# A nanobody against a bacterial PqqD family protein

The starting design was a 114-residue nanobody that sat against its target, a bacterial PqqD family protein, mainly through CDR2 and the neighboring framework. Every structure and binding effect described here came from computer prediction, and none was measured.

Target sequence: MTITSTSIFIPNPACPVREIGEGLVIMAPAGDMTHSLEDIGAFVWSHLDGQHDLEALADAVTAAYDVDRATAESDLKAFLADLLASGLVQAVD

Starting nanobody: QVQLVESGGGLVQAEGSLRLSCLVSGDIPTVKDMGWYRQAPGKQREFVARIAPFLFKIYADSVRGRFTISKDNSKKTLYLQMGSLQPEDTAVYYCRLDTENDYWGQGTQVTVSS

This is the structural model for those sequences.
Amino acid sequence: MTITSTSIFIPNPACPVREIGEGLVIMAPAGDMTHSLEDIGAFVWSHLDGQHDLEALADAVTAAYDVDRATAESDLKAFLADLLASGLVQAVD
Amino acid sequence: QVQLVESGGGLVQAEGSLRLSCLVSGDIPTVKDMGWYRQAPGKQREFVARIAPFLFKIYADSVRGRFTISKDNSKKTLYLQMGSLQPEDTAVYYCRLDTENDYWGQGTQVTVSS
């Protein structure tokens, strides 16, 4: 799956999500894996609302965290690819 | 050019704990993620846990709630904290570094006695 600057993702509603401490635990659709998000990962997850493409997510990350734009974009692409491969998100467009 | 050395394995009683370490050394390329796999005698190597960018942690269901993956970038070390160990956790545990090439350690033996 190729993720572009205009790609938009939302959480997969089939995945149960539980808040644990200051992070999140998300169950895969097949129930064979448990996923944990905290800190910046949980921050990005909260922005997967159908209104943020990669560019908007990078704007949010660089505004909230001390990270340069190129690094944020590279890490976002990898992160979103992992979420997609794990079945935790689905593409909107 | 990249070397992964696991340590911290050993013999432990059921319900016990162990902490595995994986020291990453050498000329390290861009890392996609890091993880742990295990292989029991006569079985295929199976996924245990991995940590990806933004501290995204993924666990196999068989270890959920019992194992915790973490890393310390300053020490170039990946950890696996294993709690509530059971005999079925007995295996050789391998560290993996996922880059443009796959790198694997030589493994560390974990043996859980009943």

Residues are numbered sequentially along each chain, without an antibody numbering scheme.

On the target's helical side, the binder's Pro53 rested against Asp75, and its Phe54 lay among Ile40, Val44, Asp75, Leu76 and Phe79. The binder's Phe56 reached between strand and helix to meet His35, Leu37, Phe79, Asp82, Leu83 and Leu88. The target's Asp82 also formed a salt bridge with the binder's Arg50 and lay close to the like-charged Asp33 of CDR1.

Along the target's strand and adjoining loops, the binder's Lys57, Tyr59 and Asp61 made backbone-to-backbone hydrogen bonds with Ser36, Thr34 and Asp32, respectively. Lys57 also paired with the target's Glu38. The binder's Ile58 leaned on Met33 and His35, its Phe47 on Met33, and its Arg64 on Thr34.

Each candidate carried one replacement made on the running best, and was compared with that design.

## CDR1 and the target's strand

The first candidate, Lys32Leu in the binder's CDR1, left predicted affinity about the same. Neither lysine nor leucine kept up a contact with the target, so trading a charge for a hydrophobic group apparently had little to act on. The starting design remained the running best.

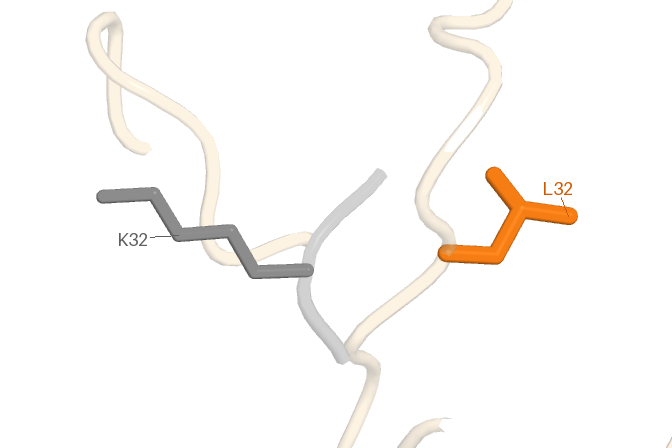
Lys32Leu, with the old binder laid onto the new pose and the old side chain gray and the new one orange; target residues, blue in these close-ups, are too distant to appear here. These views use one predicted model apiece and draw its polar contacts as dashes; the text goes by what most predictions agree on, which may be fewer bonds.

With Ile58Thr in CDR2, predicted affinity was much higher. Isoleucine had rested against the target's Met33 and His35, and threonine kept both contacts while adding a hydrogen bond to His35. Both side chains branch at the beta carbon and suit an extended backbone, but only threonine offers a hydroxyl to a polar neighbor. The new bond was the likely source of the gain, and this candidate became the running best.

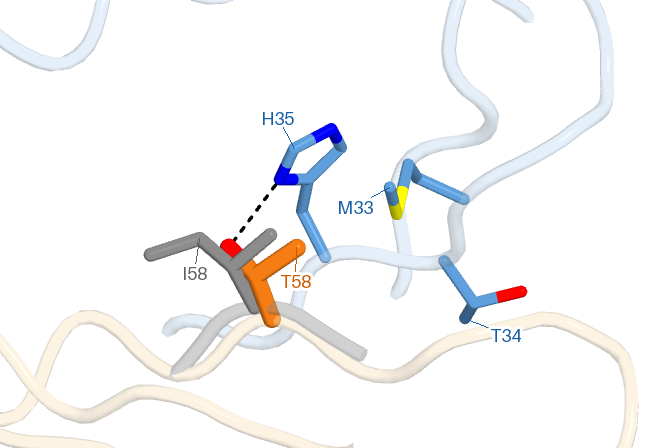
Ile58Thr beside the target's Met33, Thr34 and His35.

## CDR2 against the helices

Phe54Val was predicted to be very damaging. The binder's phenylalanine had filled a largely hydrophobic pocket formed by the target's Ile40, Val44, Asp75, Leu76 and Phe79. With valine, the complex could not be modelled reliably, so there were no new contacts to interpret. Valine is hydrophobic too, but probably too short to stand in for the ring. Phe54 stayed.

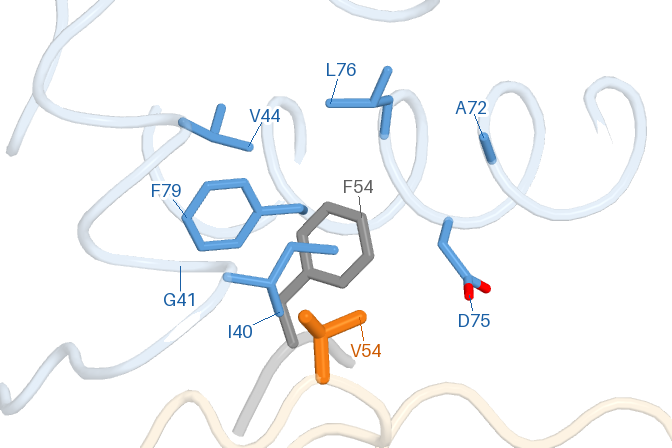
Phe54Val laid onto the earlier design's pose, among the target's Ile40, Gly41, Val44, Ala72, Asp75, Leu76 and Phe79.

Next door, Pro53Gly lowered predicted affinity sharply. In the running best, the proline made only light contact with the target's Asp75, Ala78, Phe79 and Asp82. Glycine merely grazed Asp75, and the nanobody took up a different pose. Glycine removes the side chain and frees the backbone, so it may have both vacated this surface and loosened the loop carrying Phe54. It was not kept.

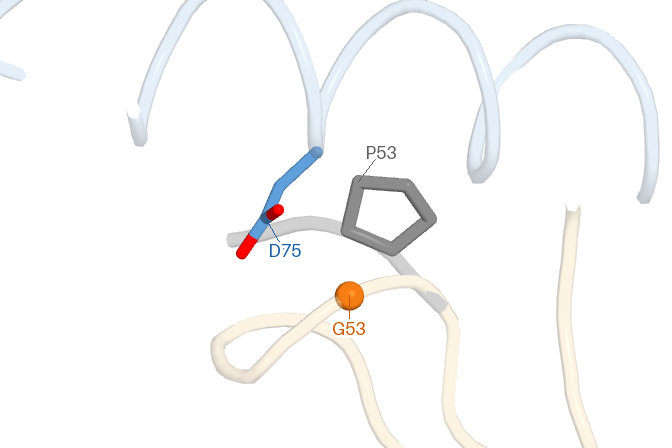
Pro53Gly near the target's Asp75, with the old binder laid onto the new pose.

Phe54Ile was expected to hurt binding badly. Isoleucine still met the target's Ile40, Asp75 and Phe79 and picked up Gly41, but it lost the ring's contacts with Val44 and Leu76. Taken with the valine result, this suggested that the pocket needed the reach and flat shape of phenylalanine as well as its hydrophobicity. The running best was unchanged.

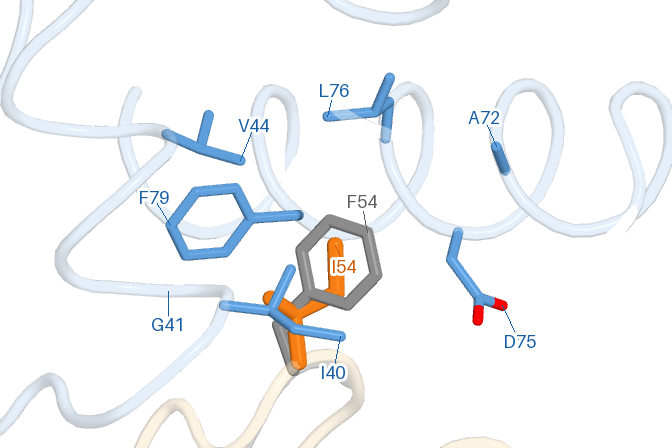
Phe54Ile among the target's Ile40, Gly41, Val44, Ala72, Asp75, Leu76 and Phe79.

## The end of the strand

Predicted affinity fell steeply with Lys57Asp. The binder's lysine had bonded to the target's Ser36 through its backbone and formed a salt bridge with Glu38 through its side chain. The aspartate candidate yielded no dependable pose. In the old arrangement it would have put a negative charge near Glu38, plausibly turning attraction into repulsion. The replacement was dropped.

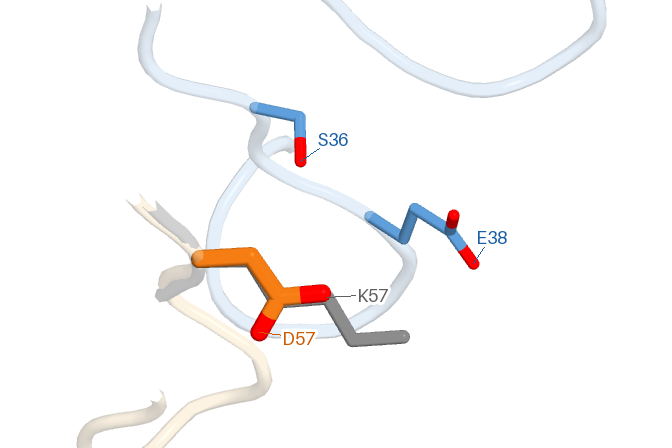
Lys57Asp with the target's Ser36 and Glu38.

Lys57Thr also gave a far lower predicted affinity. Here the backbone hydrogen bond with the target's Ser36 survived, while the salt bridge to Glu38 disappeared. Since threonine is neutral, repulsion was evidently not needed for a large penalty, and losing the long, positive side chain seemed to be enough. Lys57 was retained.

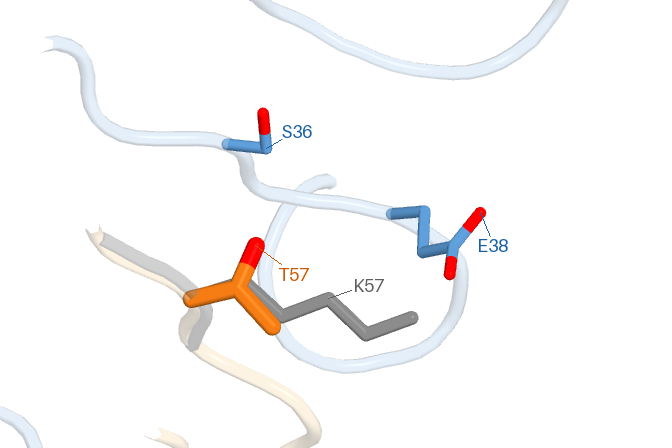
Lys57Thr with the target's Ser36 and Glu38.

## The helical face and the neighboring groove

Phe54Glu was predicted to be severely harmful. The ring's contacts with the target's Ile40, Val44, Asp75, Leu76 and Phe79 gave way to a complex that could not be placed with confidence. A carboxylate is costly to remove from water, and in this pocket it would have faced hydrophobic residues and the like charge of Asp75. That mismatch probably compounded the loss of the ring, and the candidate was set aside.

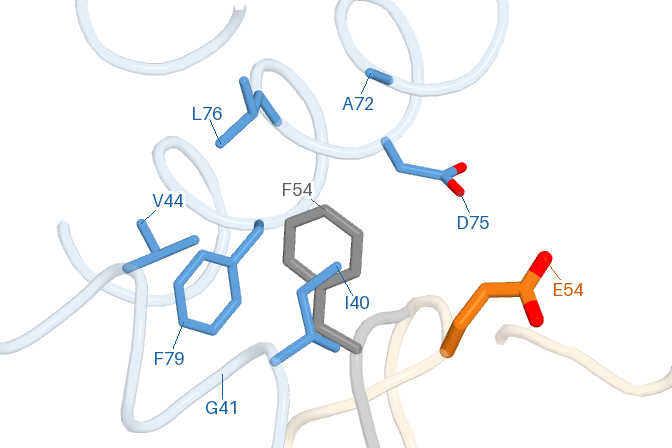
Phe54Glu laid onto the earlier design's pose, among the target's Ile40, Gly41, Val44, Ala72, Asp75, Leu76 and Phe79.

Pro53Val raised predicted affinity by a large margin. Where proline had only skimmed the helix, valine sat firmly against the target's Asp75, Ala78 and Phe79. Elsewhere, the binder's Asp33 was no longer close to the target's Asp82, and Phe54 gave up its contact with Val44, so that contact was apparently dispensable.

A compact, branched hydrophobic group seemed to fit this shallow patch well, and relief of the nearby like charges may have contributed. This candidate, carrying Val53 and Thr58, became the running best.

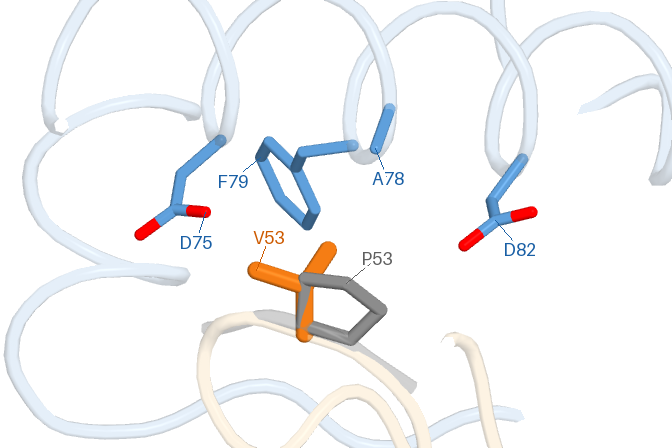
Pro53Val against the target's Asp75, Ala78, Phe79 and Asp82.

With Phe56Ala, predicted affinity decreased. The binder's ring had spanned the groove between strand and helix, touching the target's His35, Leu37, Phe79, Asp82, Leu83 and Leu88. Alanine only brushed Ser36, Leu37 and Phe79. The nanobody still docked, but a methyl group presumably left most of this hydrophobic space empty. Phe56 stayed in place.

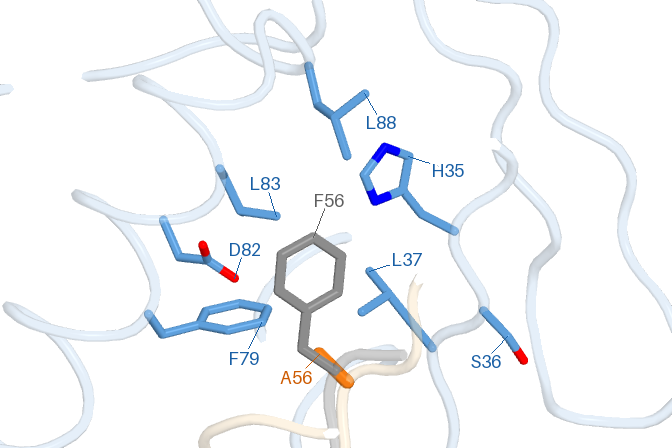
Phe56Ala by the target's His35, Ser36, Leu37, Phe79, Asp82, Leu83 and Leu88.

## The CDR1 loop

Pro29Gly was predicted to be tolerated, with no clear gain or loss. Neither residue at this binder position had a lasting contact with the target. The same exchange had been costly at position 53, but any added flexibility here lay away from the contact surface. The running best kept its proline.

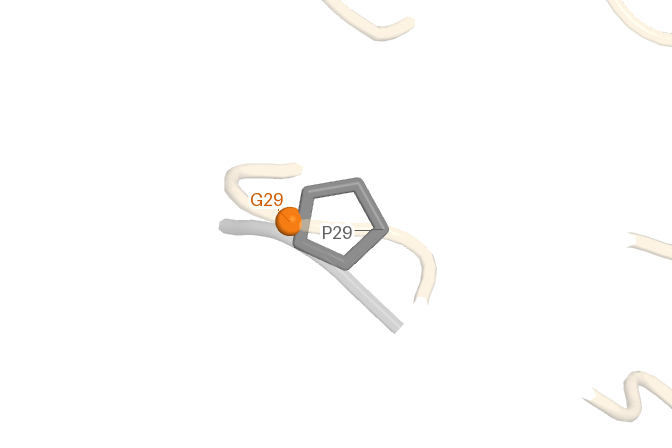
Pro29Gly, with no target residue near enough to be drawn.

For Thr30Tyr, predicted affinity hardly moved. The binder's threonine had not engaged the target, and the much larger tyrosine found no stable partner there either. Extra aromatic surface seemed to be of no use without something to rest against, and the replacement was not carried forward.

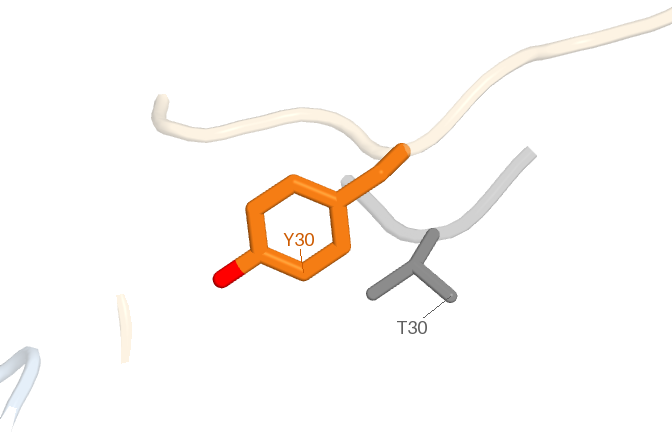
Thr30Tyr, with no target residue in range.

Ile28Pro was predicted to be harmless to binding, though it brought no benefit. This binder position made no consistent target contact before or after. Proline restricts the backbone, but any effect on CDR1 apparently did not reach the interface. Ile28 was kept.

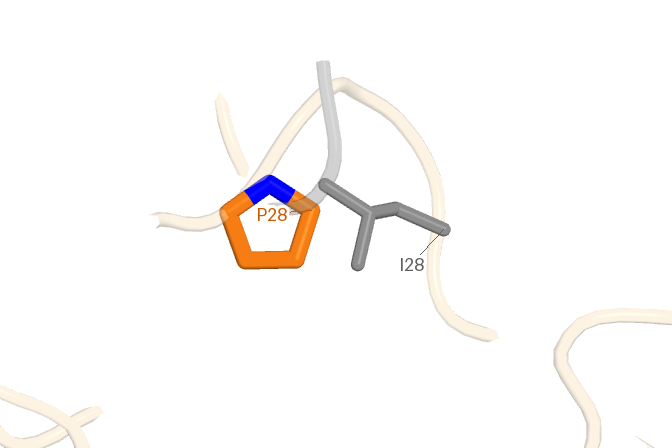
Ile28Pro, with the target too far away to be shown.

## The groove and the strand

Phe56Arg caused a large drop in predicted affinity. Phenylalanine had lain among the target's His35, Leu37, Phe79, Asp82, Leu83 and Leu88, whereas arginine produced no trustworthy pose. Although Asp82 might look like a partner for a positive charge, most of this groove was hydrophobic. Burying a charge there was probably more disruptive than leaving it underfilled with alanine. The running best stood.

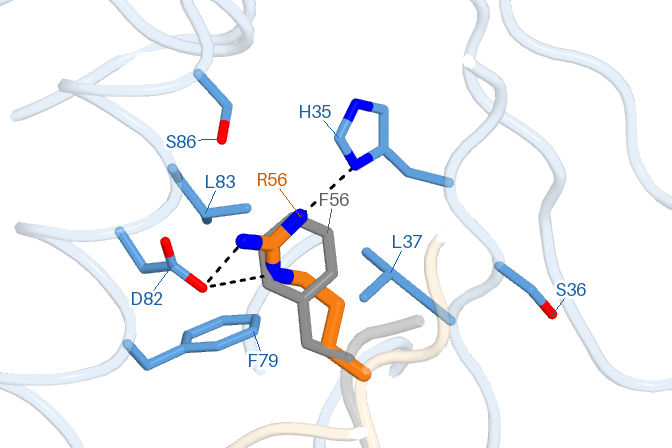
Phe56Arg by the target's His35, Ser36, Leu37, Phe79, Asp82, Leu83 and Ser86.

Thr58Ile, which restored the starting residue, was expected to hurt binding. Isoleucine kept the contacts with the target's Met33 and His35 but lost the hydrogen bond to His35, and the binder's Asp33 again came close to the target's Asp82. Threonine had now been preferred with either proline or valine at position 53, which strengthened the case for its hydroxyl. Thr58 stayed.

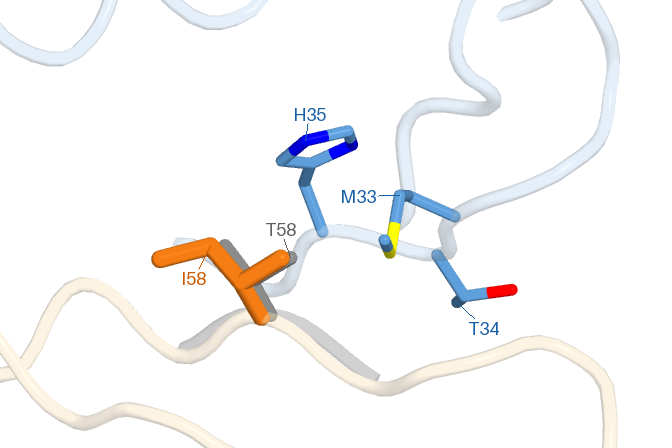
Thr58Ile beside the target's Met33, Thr34 and His35.

Lys57His was predicted to be highly damaging. Like threonine, histidine preserved the backbone hydrogen bond with the target's Ser36 and failed to form the salt bridge with Glu38. It is shorter than lysine and mostly uncharged near neutral pH, so it probably lacked both the reach and the charge. The lysine was kept.

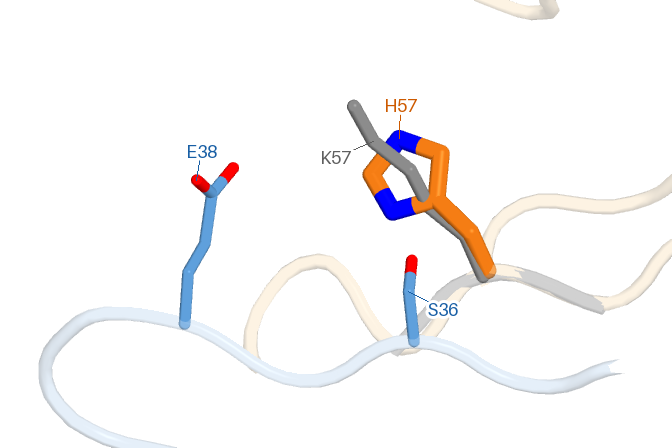
Lys57His with the target's Ser36 and Glu38.

## Around the target's Ala78 and Asp82

Predicted affinity was lower with Val53Phe. Valine had fitted against the target's Asp75, Ala78 and Phe79, while the larger phenylalanine held on to Ala78 alone. The ring was likely too bulky to settle on this patch. Together with the glycine and proline results, this pointed to a preferred intermediate size and shape, and Val53 remained.

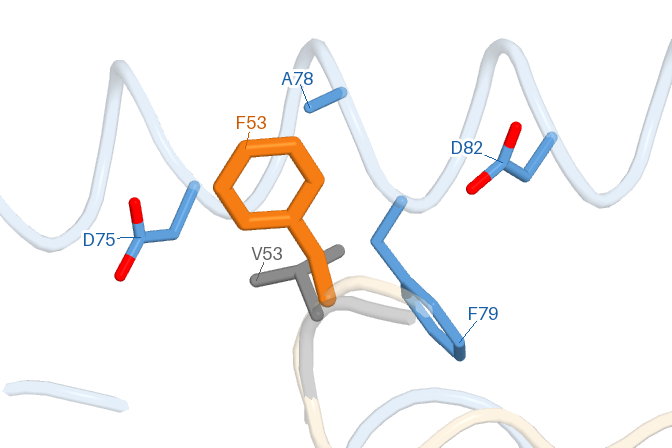
Val53Phe against the target's Asp75, Ala78, Phe79 and Asp82.

Arg50Gly made little difference to predicted affinity. The binder's arginine had paired with the target's Asp82 in the starting design, but it had no persistent target contact in the running best, and glycine had none either. The binder's Asp33 came close to Asp82 again without a clear penalty, suggesting that this like-charge pair was a minor factor. The replacement was not adopted.

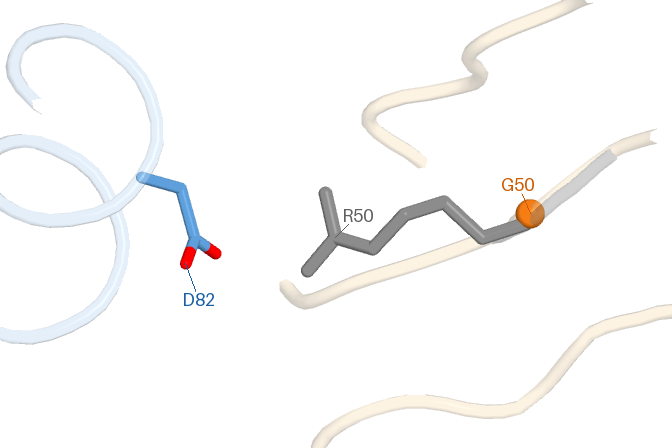
Arg50Gly near the target's Asp82.

## The whole interface

The best design overall combined Ile58Thr and Pro53Val. Its predicted affinity was far higher than that of the starting nanobody, and its interface was modelled with confidence.

Final nanobody: QVQLVESGGGLVQAEGSLRLSCLVSGDIPTVKDMGWYRQAPGKQREFVARIAVFLFKTYADSVRGRFTISKDNSKKTLYLQMGSLQPEDTAVYYCRLDTENDYWGQGTQVTVSS

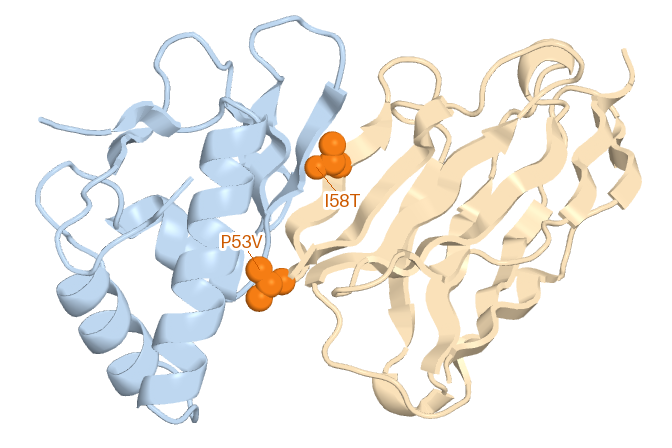
The final complex, with the target pale blue, the binder pale orange, and the side chains that differ from the start as orange spheres.

Against this target, the predictions favored a binder whose CDR2 covered the hydrophobic helical face while pairing with the neighboring strand. Phenylalanine was preferred at binder position 54, in the pocket by the target's Ile40, Leu76 and Phe79, and at position 56, in the groove by Leu37, Phe79, Leu83 and Leu88. Position 53 did best with a compact valine against the target's Asp75, Ala78 and Phe79.

Along the strand, the predictions favored lysine at 57 to reach the target's Glu38, and threonine at 58 to hydrogen bond with His35. The binder's Phe47, Tyr59, Asp61 and Arg64 kept their contacts but were never varied, so their importance remained untested. The replacements tried in CDR1 and at Arg50 offered little in either direction.

The choices to avoid, according to the predictions, were smaller or charged side chains at 54 and 56, glycine or a bulky ring at 53, loss of the hydroxyl at 58, and loss of the long positive side chain at 57.